# Substitutions in a nanobody against PilT

The target was an Actinomycetota protein annotated as twitching motility protein PilT, possibly a single domain of it. The site lay where a helical surface met neighboring strands and the ends of the chain.

Target sequence: MSLVLDAGALLAIDRRDRQVGAILRVAQQERIAVRTSPAAVAQVWRHGARQAQLAKILAGVAAPPLDLETGRRLGALLGVAGGSDVVDAHVASLARADDRVLTSDPDDLRDLLDALAVEADVVRV

Starting nanobody, 115 residues: QVQLVESGGALVQPGGSLRLSCAASGFFLNFAISRWYRQAPGKEREWVAGMASDSGSTSYEDSVKGRFTISRDDARNTVYLQMNSLKPEDTAVYYCNVDLLVDYWGQGTQVTVSS

Computed backbone of the complex, before any changes:
Amino acid sequence: MSLVLDAGALLAIDRRDRQVGAILRVAQQERIAVRTSPAAVAQVWRHGARQAQLAKILAGVAAPPLDLETGRRLGALLGVAGGSDVVDAHVASLARADDRVLTSDPDDLRDLLDALAVEADVVRV
Amino acid sequence: QVQLVESGGALVQPGGSLRLSCAASGFFLNFAISRWYRQAPGKEREWVAGMASDSGSTSYEDSVKGRFTISRDDARNTVYLQMNSLKPEDTAVYYCNVDLLVDYWGQGTQVTVSS
């Protein structure tokens, strides 16, 4: 079990959302892995000096690269799912069975996870 | 402080109905997976029903399908188990379980179905 964060979840961290903060504290205490897409980070990172909470959390988050092989897999996924959001596709591709995906757009993430046949719980933030 | 408080357990006749409640505090239920378990005397605790965090998608143990309904009121931060067509084999202590990356449990509420 691990956590996967999309851009909306990263924004919630940046805004110091209490519930997202509480979930991340539990993950830290229980040593639960946290992952996100570097592309989702790019969507929300602007001025590190003004984003101290986000910077602190990201130091403990894994961000697997979107390399060429990953790009091909995401393109195939989007073809099956009928979507075009590469960042959402990368976020969805990081999830495994029994993972928790934190997102501001649960419908899009659920569609991608269904196409991947991954049974992860989607949490709206 | 995460706390779960169950209520609504009672003695009922076969064919009767009950609604169990589990009031949650310390977090919002839509951030967690909600479940009901039950434990009959001398048996292991068994899963009864579950509800996904955001979608509210529900699942049920085969023996309770069509008779039990899990639901959630986000405004009251409470999860319910509506139990209809109760049978003597439904007699158990019913437990609320919440999965917020770790399991939290309520104290249990006794349901007794007897003539």
């Amino acid at each position: 079990m691990s956590l996967v964060l999309d851009a909306g979840a990263l924004l919630a961290i940046d805004r110091r959302d209490r519930q997202v903060g509480a979930i991340l504290r539990v993950a830290q205490q229980e040593r639960i892995a946290v992952r996100t897409s570097p592309a989702a980070v790019a969507q929300v990172w602007r001025h590190g000096a003004r984003q101290a909470q986000l910077a602190k959390i990201l130091a403990g988050v894994a961000a697997p690269p979107l390399d060429l092989e990953t790009g091909r897999r995401l393109g195939a996924l989007l073809g099956v799912a009928g979507g075009s959001d590469v960042v959402d596709a990368h976020v969805a591709s990081l999830a495994r069975a029994d993972d928790r995906v934190l997102t501001s757009d649960p419908d899009d993430l659920r569609d991608l996870l269904d196409a991947l046949a991954v049974e992860a719980d989607v949490v709206r933030v | 402080q995460v706390q779960l408080v169950e209520s609504g357990g009672a003695l009922v006749q076969p064919g009767g109905s009950l609604r169990l409640s589990c009031a949650a505090s310390g977090f919002f239920l839509n951030f967690a997976i909600s479940r009901w378990y039950r434990q009959a005397p001398g048996k292991e605790r068994e899963w009864v029903a579950g509800m996904a965090s955001d979608s509210g998608s529900t699942s049920y143990e085969d023996s309770v399908k069509g008779r039990f309904t899990i639901s959630r009121d986000d405004a009251r931060n409470t999860v319910y188990l509506q139990m209809n067509s109760l049978k003597p084999e439904d007699t158990a202590v019913y437990y609320c379980n919440v999965d917020l990356l770790v399991d939290y449990w309520g104290q249990g509420t006794q349901v007794t179905v007897s003539s």

On the helical side were the target's Gln19, Ile23, Val26 and Glu30, and on the strand side its Arg100 and the stretch from Asp121 to Arg124. Numbering runs sequentially along each chain, without an antibody scheme.

Every structure here was modeled, and every statement about binding is a prediction drawn from those models, not a measurement. Each round was compared with the baseline, the best design up to that point.

## Round 1: L101V

L101V produced a large predicted loss. The binder's Leu101, in CDR3, had nestled among the target's Met1, Leu3, Ile23, Val26, Ala27, Ile32 and Arg100, a mostly hydrophobic pocket. Valine is shorter and probably could not fill it, though the variant gave no reliable model to inspect.

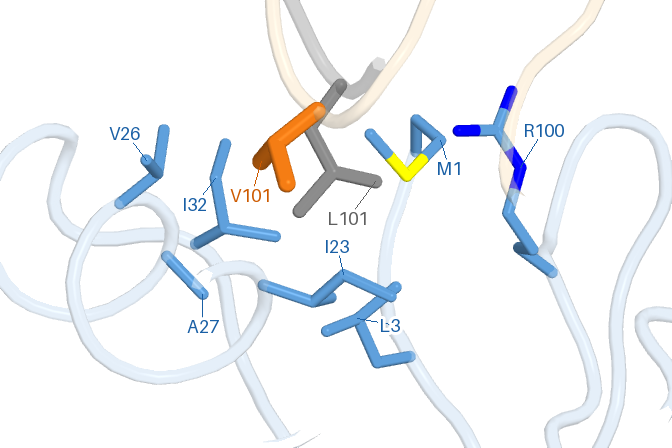
L101V, with the old side chain gray, the new one orange and target residues, including Leu3, Ile23 and Ile32, blue. The close-ups each come from a single predicted structure, whose polar contacts are dashed; the text follows the consensus of the predictions, so the two can differ.

## Round 2: L101M

L101M was predicted to weaken binding. Methionine is hydrophobic and long enough for the same pocket, yet the complex could not be modeled with confidence. Leucine's branched tip may have fitted better than a flexible, unbranched chain.

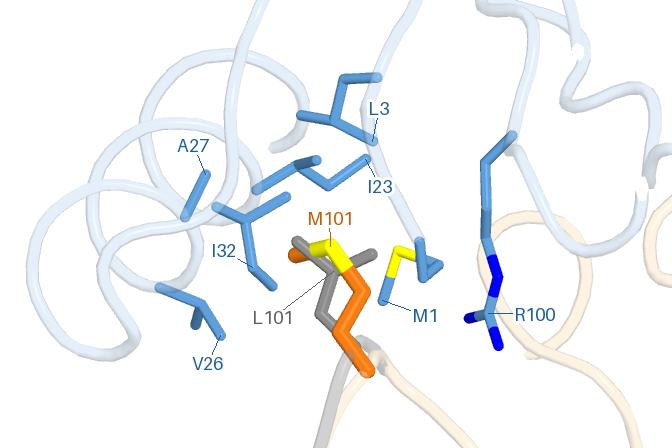
L101M beside the target's Leu3, Ile23, Val26 and Ile32.

## Round 3: A52Y

With A52Y came a predicted loss. The binder's Ala52, in CDR2, had only grazed the target's Asp121, and the tyrosine variant found no convincing placement. There may have been too little room for a ring.

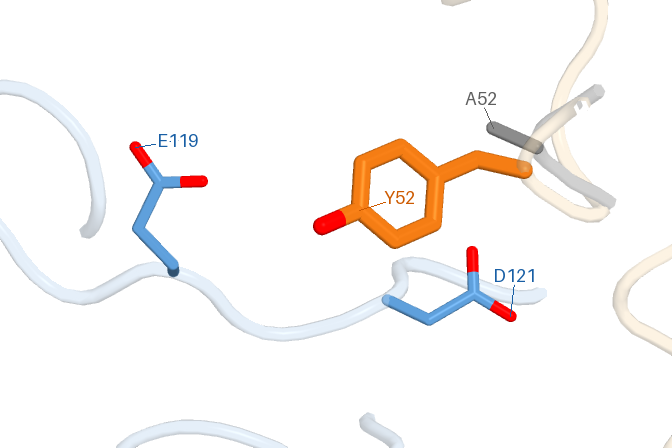
A52Y near the target's Glu119 and Asp121.

## Round 4: D54N

D54N gave a predicted gain and became the baseline. In CDR2, Asp54 had touched the target's Pro106 and formed salt bridges with Arg110 and Arg124. Neutral Asn54 instead lay against Val123 and Arg124 and hydrogen-bonded to the Arg124 backbone. Unlike a carboxylate, an amide can donate a hydrogen bond, which may suit an exposed strand edge.

Other contacts shifted too. The binder's Phe28 gained the target's Arg18 and Ala22, and its Asn30 bonded to Gln19. Its Ile33 left the target's Arg100, and its Ser53 lost the backbone-mediated bonds with Asp121 and Val122. The benefit may have come from this wider resettling.

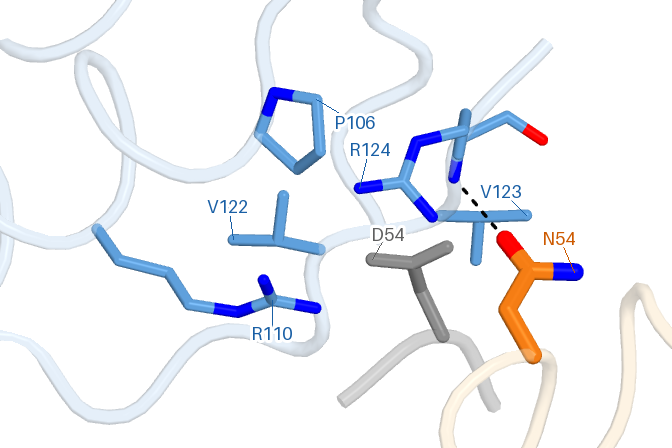
D54N with the target's Pro106, Arg110, Val123 and Arg124.

## Round 5: S53P

S53P left predicted binding essentially unchanged and was not kept. The binder's Ser53 had hydrogen-bonded to the target's Asp121, whereas proline rested on Val123. The binder's Phe31 also lost its backbone bond to the target's Arg100 and its contact with Leu102. The new packing may have offset those losses.

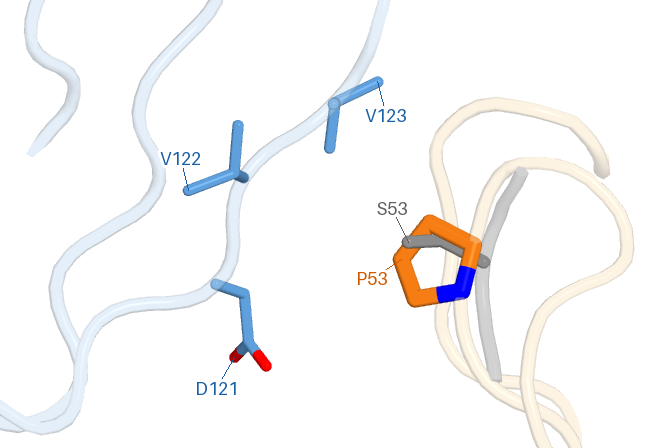
S53P alongside the target's Asp121, Val122 and Val123.

## Round 6: F31L

F31L was predicted to weaken binding sharply. The binder's Phe31, in CDR1, had bridged helix and strands, touching the target's Gln19, Val20, Ile23, Leu102, Val123 and Val125. No dependable complex emerged with leucine. In this baseline, the broader ring may have been needed to anchor the loop.

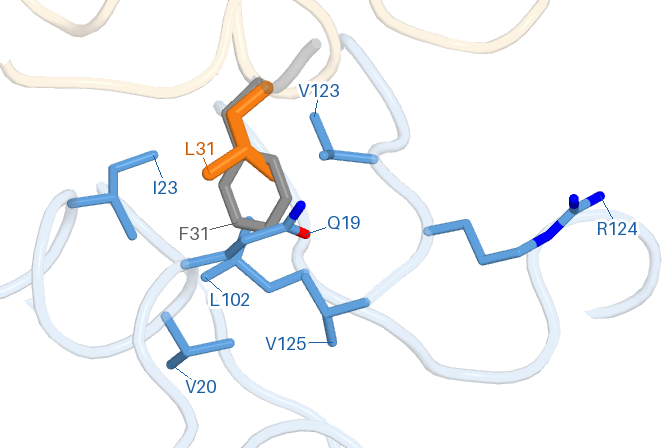
F31L among the target's Gln19, Ile23, Val123 and Val125.

## Round 7: G26K

G26K brought a large predicted loss. The binder's Gly26, in CDR1, had merely brushed the target's Ala22 and Val26, and the lysine variant could not be placed reliably. Such faint contacts explain little, but the loop may have depended on glycine's backbone freedom.

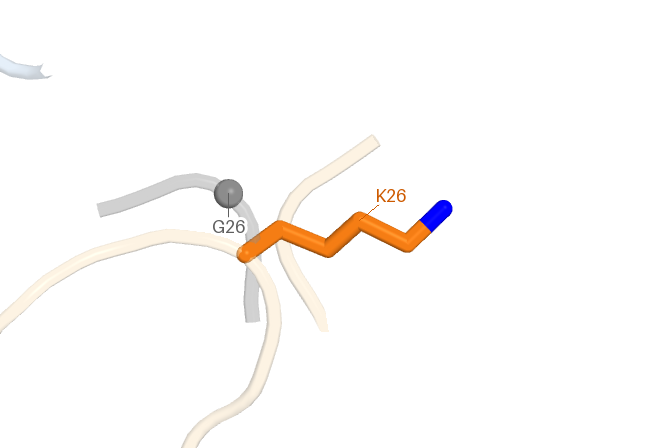
G26K, with no target residue close enough to be drawn.

## Round 8: L100A + L101F + Y104T

These CDR3 substitutions together caused a large predicted loss. The binder's Leu100 had covered the target's Ile23 and Val26, its Leu101 had filled the pocket, and its Tyr104 had hydrogen-bonded to Glu30. No trustworthy model resulted. Lost packing, a crowded pocket or a missing bond could each have contributed.

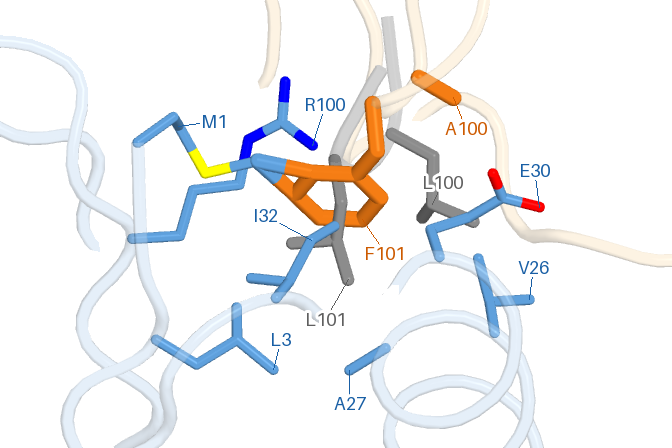
L100A + L101F with the target's Leu3, Val26, Ile32 and Arg100.

## Round 9: S53Y + N54I + Y104Q

This combination was predicted to weaken binding greatly. The binder's Ser53, Asn54 and Tyr104 had hydrogen-bonded to the target's Asp121, Arg124 backbone and Glu30, respectively. Isoleucine has no polar side chain, and the other replacements altered reach. With the resulting structure uncertain, no single substitution could be blamed.

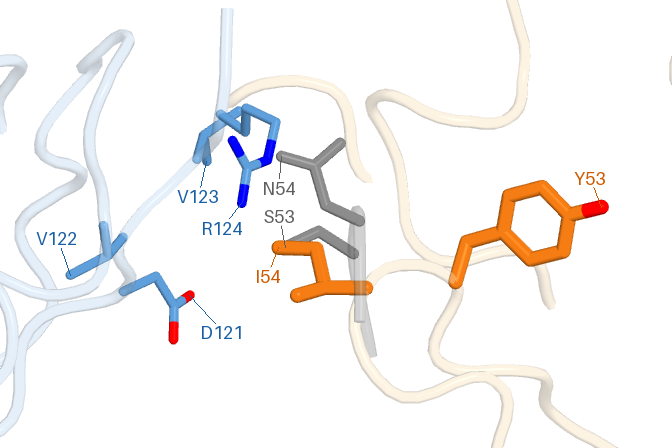
S53Y + N54I beside the target's Asp121 through Arg124.

## Round 10: F31S

For F31S, the predicted loss was large. Small, polar serine replaced the binder's ring over the target's Ile23, Val123 and Val125, and no credible arrangement was found. It presumably left that hydrophobic patch uncovered.

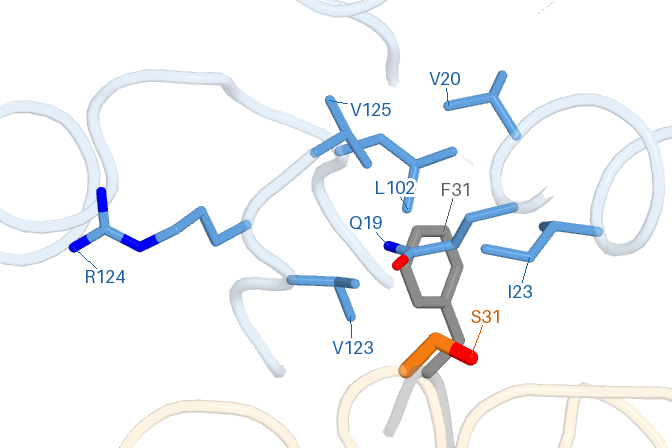
F31S facing the target's Gln19, Ile23, Val123 and Val125.

## Round 11: L100V

L100V was predicted to strengthen binding and was carried forward. Like leucine, the binder's Val100 sat on the target's Ile23 and Val26 and made a backbone hydrogen bond to Arg100. The unchanged contacts did not explain the gain, although valine's preference for an extended backbone may have steadied CDR3.

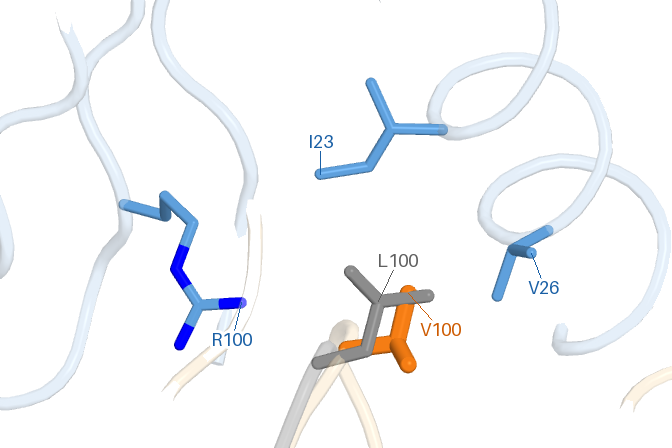
L100V with the target's Ile23, Val26 and Arg100.

## Round 12: S53P

On the new baseline, S53P gave a large predicted loss. Proline again traded the bond to the target's Asp121 for packing on Val123, and this time the binder's Asn54 lost touch with Val123. That small difference hardly accounted for the drop; proline's effect seemed to depend on the surrounding sequence.

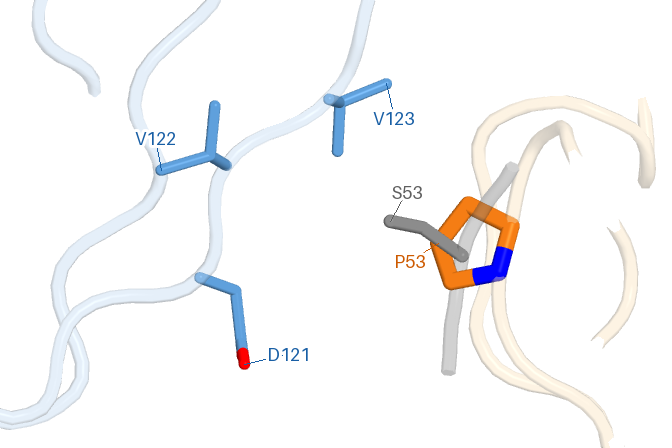
S53P next to the target's Asp121, Val122 and Val123.

## Round 13: N30T + A32D + D99E

A large predicted loss followed these substitutions. The binder's Asn30 had bonded to the target's Gln19, its Ala32 had skimmed Arg100, and its Asp99 had held that arginine through a salt bridge and a backbone bond. The variant had no well-defined complex. Extra negative charge near an arginine was apparently not enough, but the individual effects could not be separated.

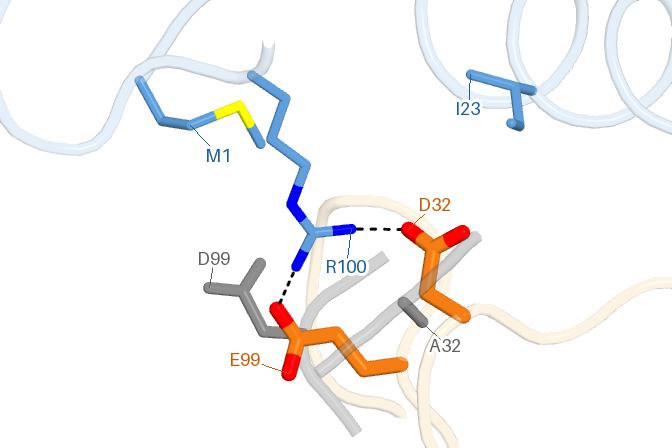
A32D + D99E near the target's Met1, Ile23 and Arg100.

## Round 14: I33V

I33V was predicted to weaken binding considerably. The binder's Ile33, in CDR1, had leaned on the target's Asp121, and the valine version could not be positioned with confidence. That modest contact scarcely explained the cost of one methyl group, so isoleucine may also have supported the binder's own loops.

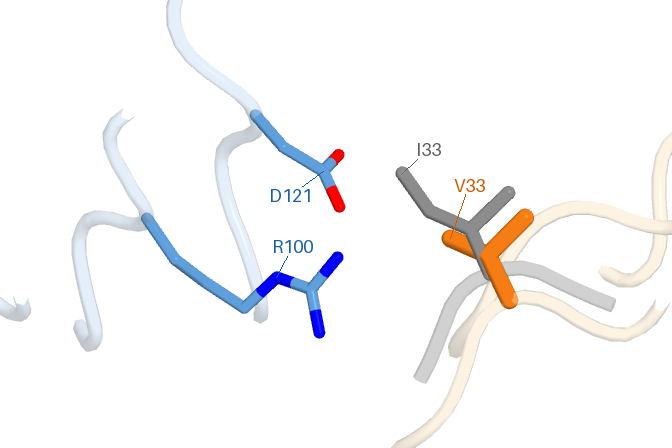
I33V with the target's Arg100 and Asp121.

## Round 15: L101M

Tried beside the binder's Val100, L101M produced a large predicted loss. Leucine had still occupied the pocket lined by the target's Leu3, Ile23, Ala27 and Ile32, and methionine again yielded no reliable model. This reinforced the inference that shape mattered along with hydrophobicity.

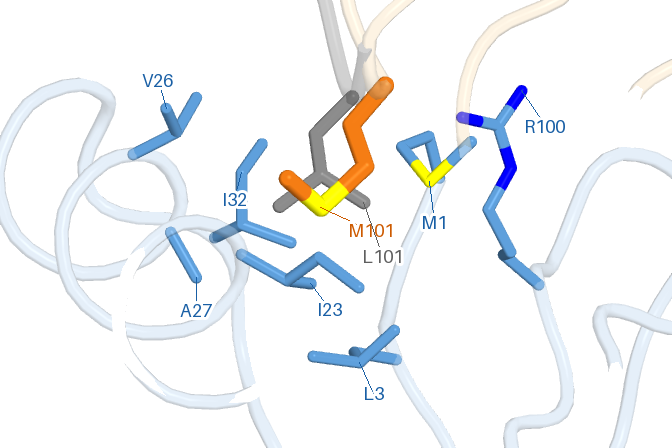
L101M among the target's Leu3, Ile23, Ala27 and Ile32.

## Round 16: D103N

D103N yielded a predicted gain and joined the baseline. Neither aspartate nor asparagine at this CDR3 position touched the target consistently, so contacts offered no explanation. Removing the charge might have changed the loop's conformation or eased repulsion from the target's Glu30.

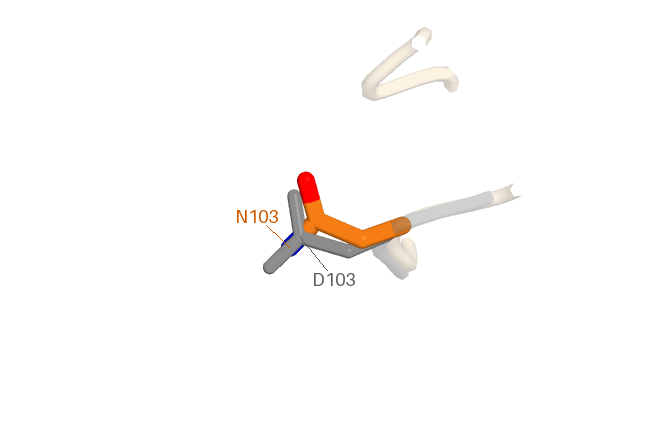
D103N, with no target residue near enough to appear.

## Round 17: D99S

D99S was predicted to weaken binding. Serine kept the backbone hydrogen bond to the target's Arg100 but could not reproduce aspartate's salt bridge. The binder's Ser53 also lost its bond to Asp121. The charge pair probably helped hold the nanobody against the strands.

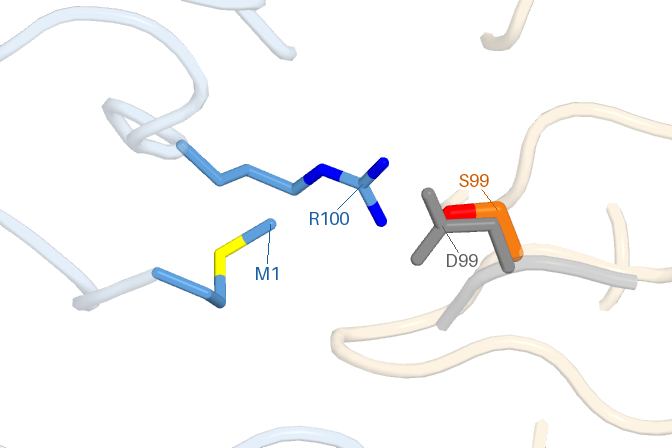
D99S beside the target's Met1 and Arg100.

## Round 18: F27M + F31L + S53P

Together these substitutions gave a predicted gain and formed the new baseline. In CDR1, Phe27 had grazed the target's Ala22 and Val26, while Met27 grazed only Ala22. The binder's Leu31 kept Gln19, Val123 and Val125 but gave up Val20, Ile23 and Leu102. Its Pro53 exchanged the Asp121 bond for packing on Val123. The binder's Asn54 also lost Val123, and its Val100 lost the backbone bond to Arg100.

These mostly reduced contacts did not explain the improvement. F31L and S53P had each brought a large predicted loss on an earlier baseline, so context evidently mattered. F27M was never tried alone and could not be given the credit.

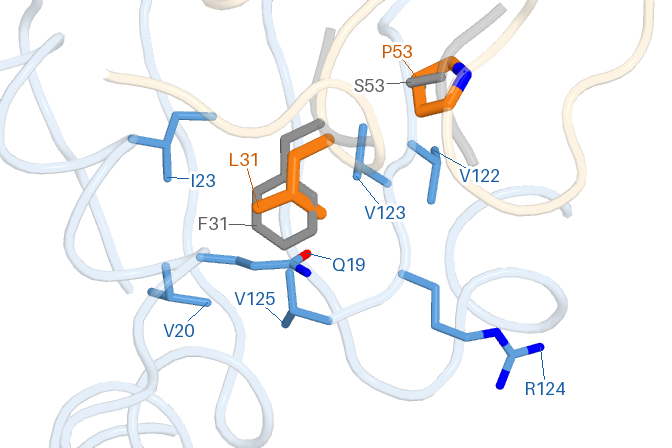
F31L + S53P with the target's Gln19, Ile23, Val123 and Val125.

## Round 19: L31F

L31F made no appreciable difference to predicted binding, so leucine stayed. The restored ring regained the target's Val20 and Ile23, and the binder's Asn54 returned to Val123. More contact brought no advantage here, suggesting that either hydrophobic residue could serve in this setting.

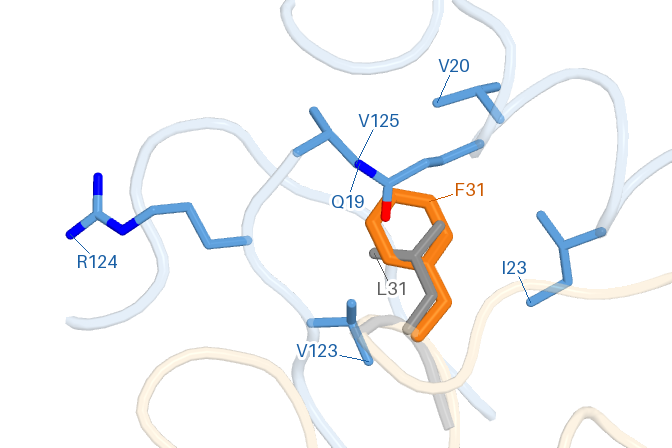
L31F among the target's Gln19, Val20, Ile23 and Val123.

## The final design

The best design overall came from round 18 and carried F27M + F31L + S53P + D54N + L100V + D103N. Its interface was modeled with confidence, and it showed a large predicted gain over the start.

Final sequence: QVQLVESGGALVQPGGSLRLSCAASGMFLNLAISRWYRQAPGKEREWVAGMAPNSGSTSYEDSVKGRFTISRDDARNTVYLQMNSLKPEDTAVYYCNVDVLVNYWGQGTQVTVSS

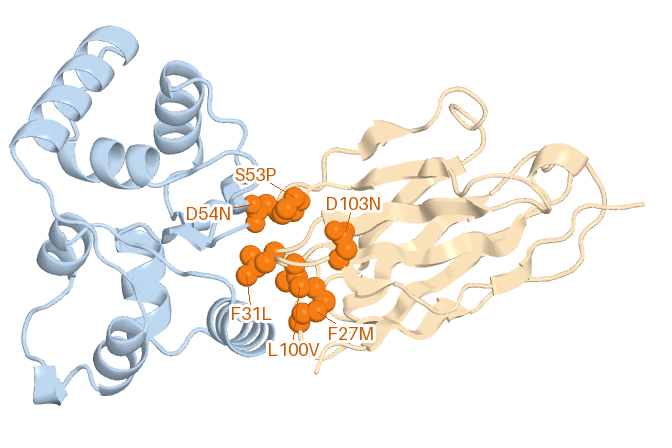
The final complex, with the target pale blue, the binder pale orange and side chains that differ from the start as orange spheres.

## What this target wants from a binder

The predictions favored a hydrophobic CDR3 against the helix: leucine at binder position 101, in the pocket formed by the target's Leu3, Ile23, Val26, Ala27 and Ile32, and valine at 100, over Ile23 and Val26. Flanking these, the binder's Asp99 paired with the target's Arg100, and its Tyr104 bonded to Glu30, although Tyr104 was never changed alone.

In CDR1, they favored a sizable hydrophobic residue at 31, over the target's Val123 and Val125, with leucine matching phenylalanine only in the final context. The binder's Phe28 and Asn30 met the helix around Gln19. In CDR2, asparagine at 54 was preferred for the Arg124 backbone, while proline at 53 helped only as part of a combination, if at all. Away from direct contact, neutral asparagine was favored at 103.

The models argued against valine or methionine at 101, serine at 31 or 99, valine at 33, lysine at 26 and tyrosine at 52. They favored snug hydrophobic packing bordered by well-placed polar groups, and adding contacts did not by itself improve predicted binding.